Scientist: The site offers an exposed strand edge beside a helix, with backbone groups to satisfy and small nonpolar side chains to cover. How does a minibinder do both? The target is an aminoacyl-tRNA deacylase from Pseudonocardiaceae, and chains are numbered as shown.

Target: MSGATPAQILSAAGVPFATFRHTPIRTHQDVERELGLPTAQLLKTLAFRADGRFVLVSMPMALPANYGRIARAAGVPRARLRRADEEDLAVLGMAPGGISPLTEVADRTVVFHTSVPDMGTVYCGSGRADETIEVAAASLVALVDPVLADVAG

Starting binder: MRRRDRLSREEFERLVERLRRRLERLEERYPGVRLELKPEIEEDDGERRSVIRIYIYDKNGKELVILNINPDVFDVESIVEYVEEHLR

The predicted pose of the binder on its target:
Amino acid sequence: MSGATPAQILSAAGVPFATFRHTPIRTHQDVERELGLPTAQLLKTLAFRADGRFVLVSMPMALPANYGRIARAAGVPRARLRRADEEDLAVLGMAPGGISPLTEVADRTVVFHTSVPDMGTVYCGSGRADETIEVAAASLVALVDPVLADVAG
Amino acid sequence: MRRRDRLSREEFERLVERLRRRLERLEERYPGVRLELKPEIEEDDGERRSVIRIYIYDKNGKELVILNINPDVFDVESIVEYVEEHLR
């Protein structure tokens, strides 16, 4: 179920967080230009479909994603992994510029790149293209309980 | 960070009053910002919880950031420290 927003999930878990409003983000390049935030703290989330379930991957913005490693981490054949389209994102309740690892949708696998737990305070998607969440990476890891894997390359 | 049961109404009101006074002192130390404290009740699937929202504005009234804190988890001192981290 996609009922709770990322902010609602954080609130329910008792995790403190900040939100920032900005002009809508459509691409990762927009994030760098619009937010002026430390690049080392930017967390991107990629959304995929694999045979009817979601695969969500969070990793440092600066690192290139490796789809083969993502598929392996998620336990799916690479041929079955496709980028989520806008209709898929609507099921998650997320805009393309606001993809977040925080969801209550049941049929999902969430993968964090191995370096994410050590990033300190991070900036990640809120579900909205015009809003960014600031939160401790350790809190995200504890709350999400993701598969940790090297997905860069 | 300590976990505890939900605050009673009386405890919550006392926390809000103390927090309001502390935020006023922060505004005095950081004259370039204004702080607005909004204690709120959120409903999620029929369950209610208290949320402390603190809005930070610049001197022109532009909203800079909104802080979201669970008062059942964090005490006044911790909330003030979190706010001040965003004022430096």

Colleague: It lays its third strand along target residues F17 to F20, while its second helix reaches target P16, F17 and E134. All structures and binding effects here come from computation, not measurement. Each trial is compared with the baseline, the best design so far.

Scientist: What does the binder mutation I69→D do?

Colleague: It scores far below the baseline. I69, in the third strand, has no stable target contact, yet with aspartate no reliable complex is predicted. A charge here may disturb the binder's own fold.

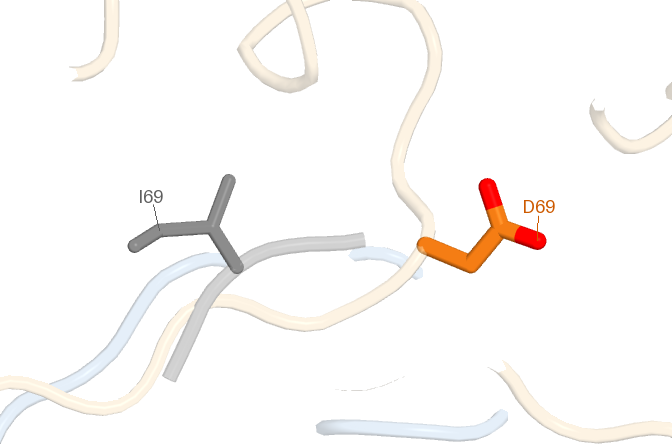
I69→D laid onto the earlier design's pose, with the old side chain gray, the new one orange, and no target residue (blue in close-ups) near enough to draw. The close-ups each come from a single predicted structure, whose polar contacts are dashed; the text counts only contacts that most of the models share.

Scientist: And E42→R, L64→F and Y82→S together?

Colleague: Predicted binding is greatly reduced, and the pose becomes uncertain. In the baseline, E42 in the first strand and L64 in the third only graze target S11 and F20, respectively. Helix residue Y82 rests against target P16 and F17 and hydrogen-bonds to the F17 backbone. Losing that ring is a plausible cause, but it isn't isolated.

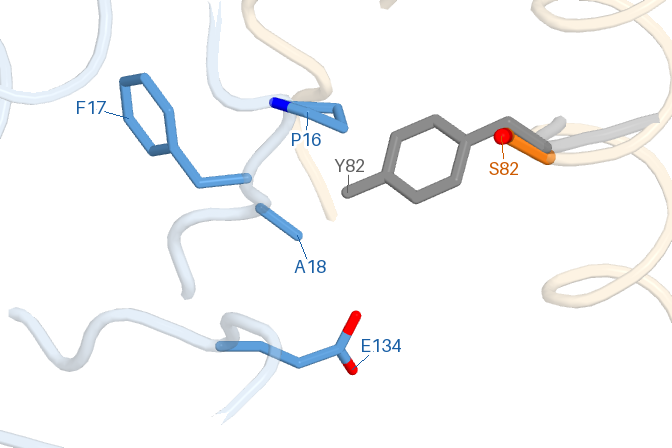
Y82→S laid onto the earlier design's pose, with target P16, F17, A18 and E134.

Scientist: What about L67→I, in the third strand?

Colleague: The predicted effect is negative. Leucine sits against target A18, whereas isoleucine only brushes F17 and A18, and binder Y82 loses its hydrogen bond. Branching nearer the backbone probably fits this spot less well.

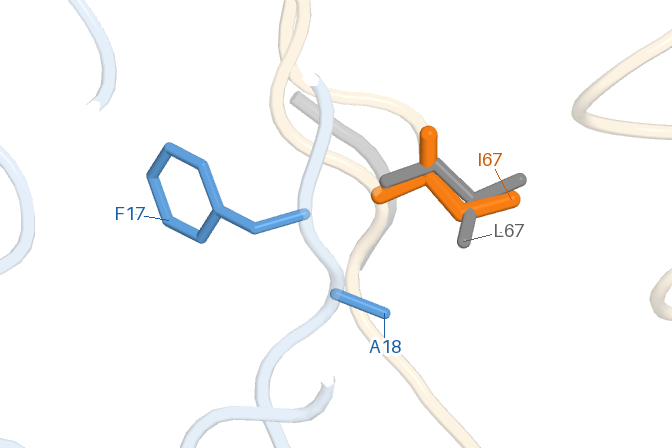
L67→I with target F17 and A18.

Scientist: How do R49→N, E63→G and L64→H fare as a set?

Colleague: They badly underperform in silico, with no dependable pose. R49, in the second strand, normally covers target A12, while loop residue E63 and L64 skim target R21 and F20. Shortening R49 might uncover the target helix, though any of the mutations could be responsible.

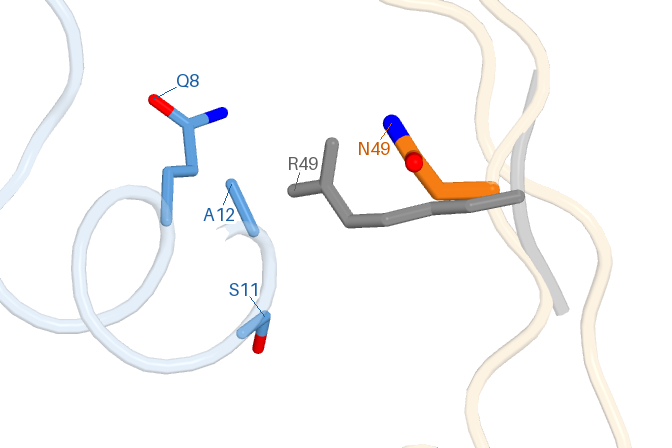
R49→N with target Q8, S11 and A12.

Scientist: What happens with L67→K?

Colleague: It is a far poorer predicted binder, and no convincing complex forms. Lysine brings a charge to where leucine meets the methyl group of target A18, which is probably costly.

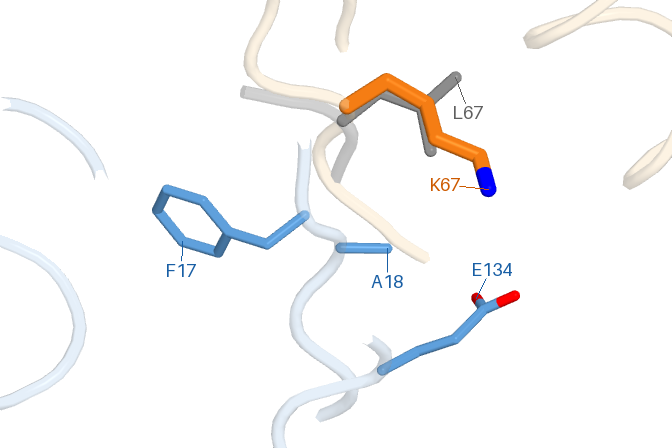
L67→K with target F17, A18 and E134.

Scientist: And next door, I66→V?

Colleague: Predicted binding is improved, so this becomes the baseline. Both residues pair with target T19 through backbone hydrogen bonding, and binder Y82 actually loses its packing against F17. The contacts don't explain the gain.

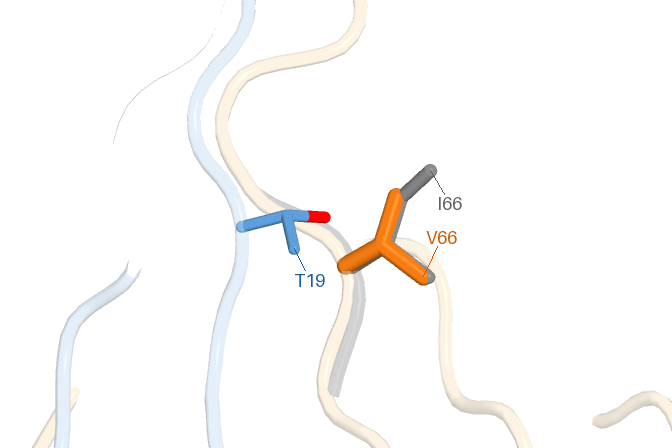
I66→V with target T19.

Scientist: How does L67→M compare?

Colleague: It scores well below the baseline, a large drop. Methionine makes only glancing contact with target F17 and A18. Binder N68 and Y82 both lose hydrogen bonds to the F17 backbone, and Y82 leaves P16. With isoleucine and lysine, this suggests that the position needs leucine's shape as well as its nonpolar character.

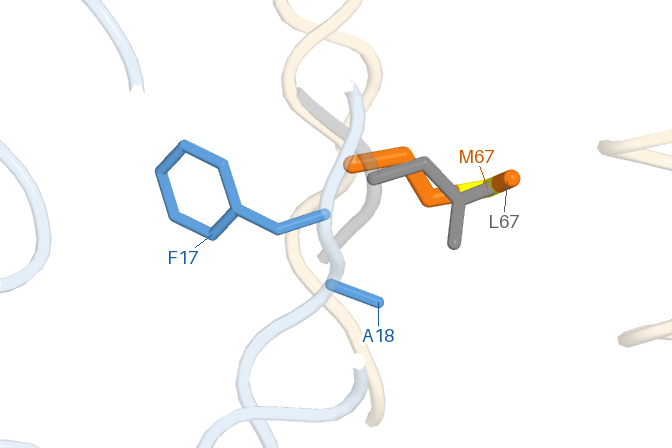
L67→M with target F17 and A18.

Scientist: What of D5→N, R49→F and V65→F together?

Colleague: The combination outperforms the baseline in silico and is carried forward. Loop position 5 has no lasting target contact either way. F49 covers target S11 and A12, as arginine does in the baseline, and F65, in the third strand, meets target F20 as valine does. Binder N70 gains a hydrogen bond to the S11 backbone, while binder D44 comes near the like-charged target E104. Rings may cover these surfaces better, but no single mutation can take the credit.

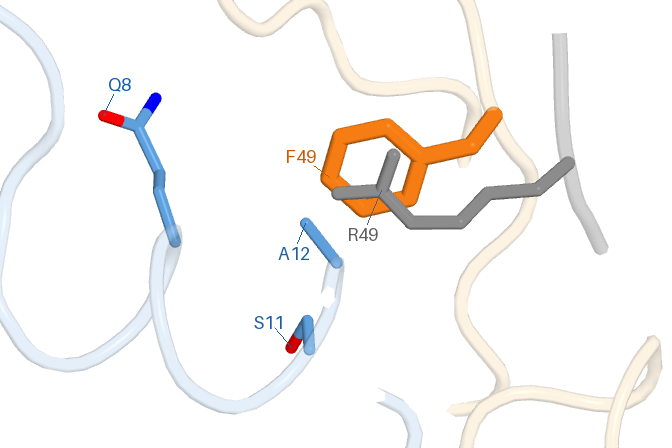
R49→F with target Q8, S11 and A12.

Scientist: In the second helix, what does H86→Y do?

Colleague: The predicted effect is strongly negative. Histidine hydrogen-bonds to target E134; tyrosine does too, and adds packing against A18 and E134. Those contacts don't account for the loss, though the larger ring may be awkward to accommodate.

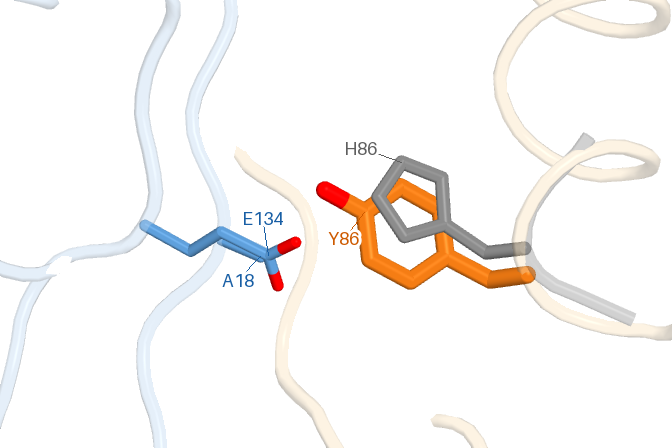
H86→Y with target A18 and E134.

Scientist: And E42→M?

Colleague: Predicted binding is essentially unchanged, so E42 stays. Methionine lies against target Q8, which glutamate only grazes, but that extra contact seems to count for little.

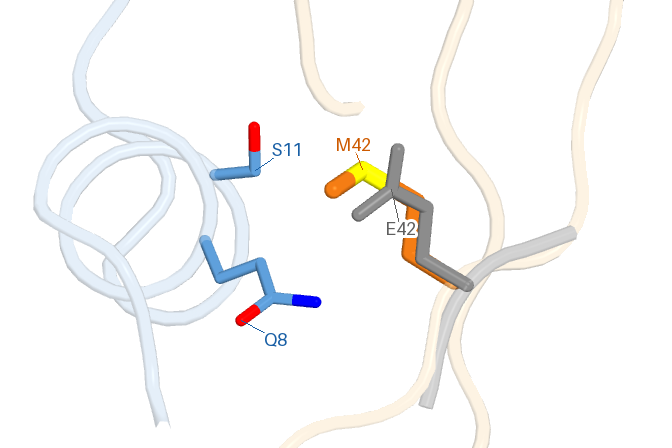
E42→M with target Q8 and S11.

Scientist: What about reversing the charge, with E42→K?

Colleague: That is a poorer predicted binder. Lysine loses even the light contact with target Q8. Since neutral methionine is tolerated, the negative charge looks dispensable, while a positive one may be unwelcome.

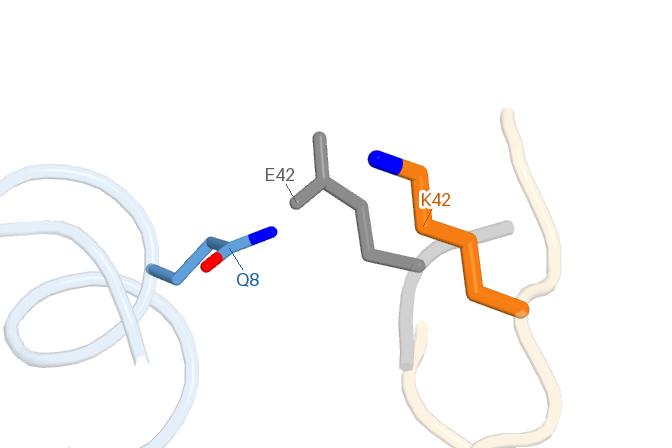
E42→K with target Q8.

Scientist: Back in the third strand, how does N68→H fare?

Colleague: It scores above the baseline and replaces it. Histidine keeps the backbone pairing and packing with target F17. It gives up asparagine's side-chain hydrogen bond to the F17 backbone, but gains one to T19 and spreads over A18 and T19. A flat, polar ring seems to suit a strand that offers both a surface and a hydrogen-bond partner.

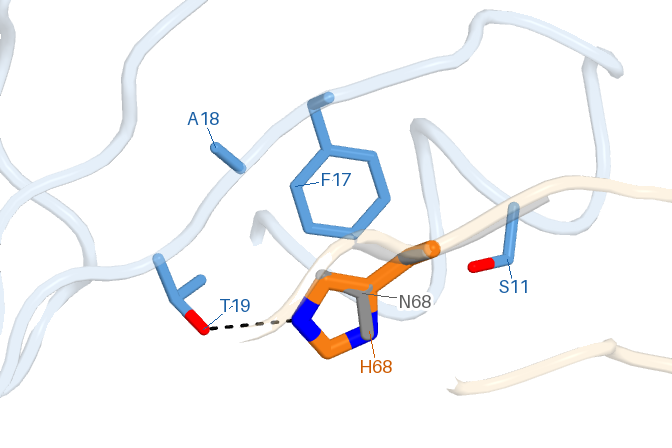
N68→H with target S11, F17, A18 and T19.

Scientist: And I56→V, in the second strand?

Colleague: It scores about level with the baseline and isn't kept. Neither residue holds a contact with the target, and the binder apparently tolerates one less carbon here.

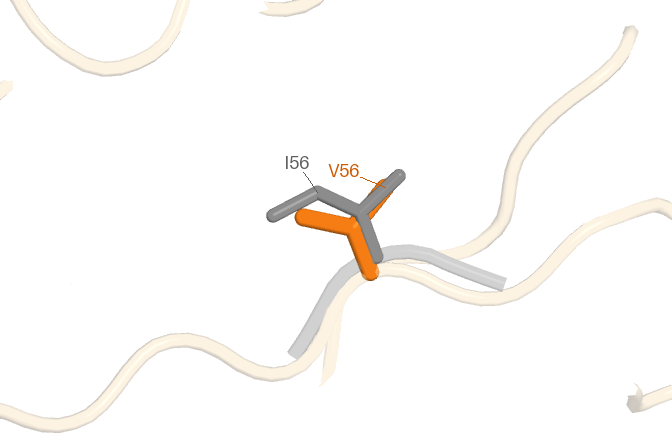
I56→V, with no target residue near enough to draw.

Scientist: What does F65→M do?

Colleague: The predicted effect is neutral, and F65 remains. Both side chains lean on target F20, so nonpolar contact seems sufficient without an aromatic ring.

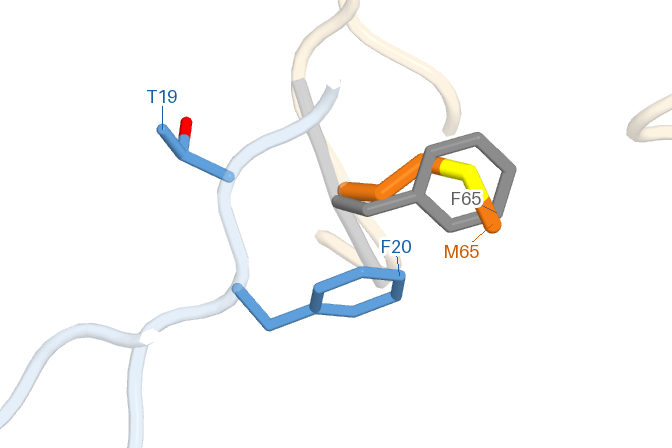
F65→M with target T19 and F20.

Scientist: And V66→T?

Colleague: Predicted binding hardly moves, so valine stays. Threonine keeps the backbone pairing with target T19. It resembles valine in size and branching, which may matter more here than polarity, given that the larger isoleucine scores lower.

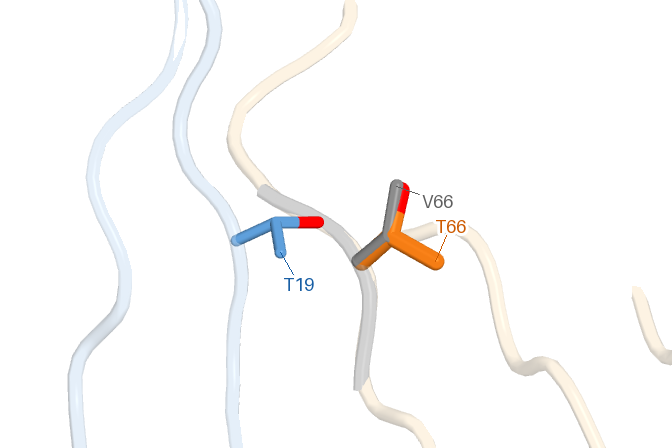
V66→T with target T19.

Scientist: What about N70→L, in the loop after that strand?

Colleague: It underperforms in silico by a wide margin. Asparagine touches target G14 and hydrogen-bonds to the S11 backbone. Leucine contacts both residues, but its side chain cannot make that bond, probably leaving a backbone group covered without a partner.

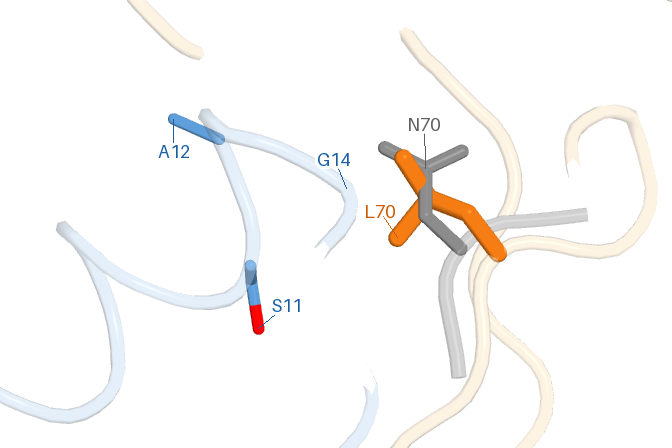
N70→L with target S11, A12 and G14.

Scientist: How does D44→M, in the first strand, turn out?

Colleague: It is a better predicted binder and becomes the baseline. Aspartate touches target A12 but sits close to another acid, target E104. Methionine reaches across target A4, Q8, I9, A12 and E104, and binder E42 gains a hydrogen bond to Q8. Broader packing and removal of a charge probably both help, although binder D45 now lies near E104.

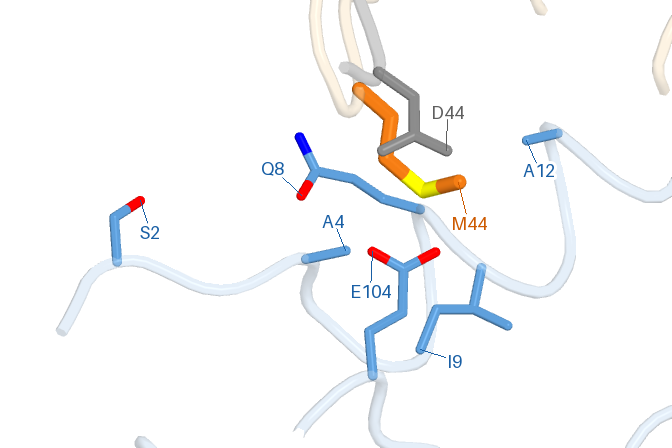
D44→M with target A4, Q8, I9, A12 and E104.

Scientist: Which design is best overall?

Colleague: That one, which carries D5→N, D44→M, R49→F, V65→F, I66→V and N68→H. It scores far above the starting binder, with a confidently predicted interface.

Final binder: MRRRNRLSREEFERLVERLRRRLERLEERYPGVRLELKPEIEEMDGERFSVIRIYIYDKNGKELFVLHINPDVFDVESIVEYVEEHLR

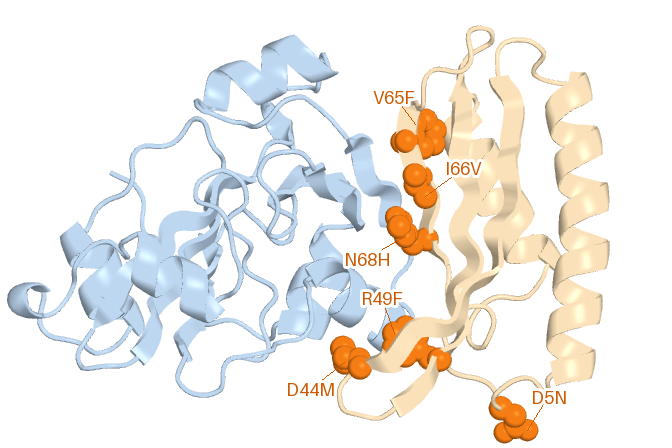
The whole final complex, with the target pale blue, the binder pale orange, and side chains that differ from the start as orange spheres.

Scientist: So what does this target want from a binder?

Colleague: The predictions favor a strand paired with target F17 and T19 through binder positions 66 and 68, with a small branched residue at 66, leucine at 67 and histidine at 68. Phenylalanine or methionine at 65 meets target F20. Against the target helix, they favor methionine at 44 and asparagine's hydrogen bond at 70, with F49 covering S11 and A12, though its own contribution isn't isolated. Binder F74 and Y82 cover target P16, and H86 bonds to target E134.

They disfavor aspartate at 69, lysine at 42, tyrosine at 86, leucine at 70 and every tested replacement of L67. Extra packing alone is not enough: the predictions favor it where the shape fits and backbone hydrogen bonding is still satisfied.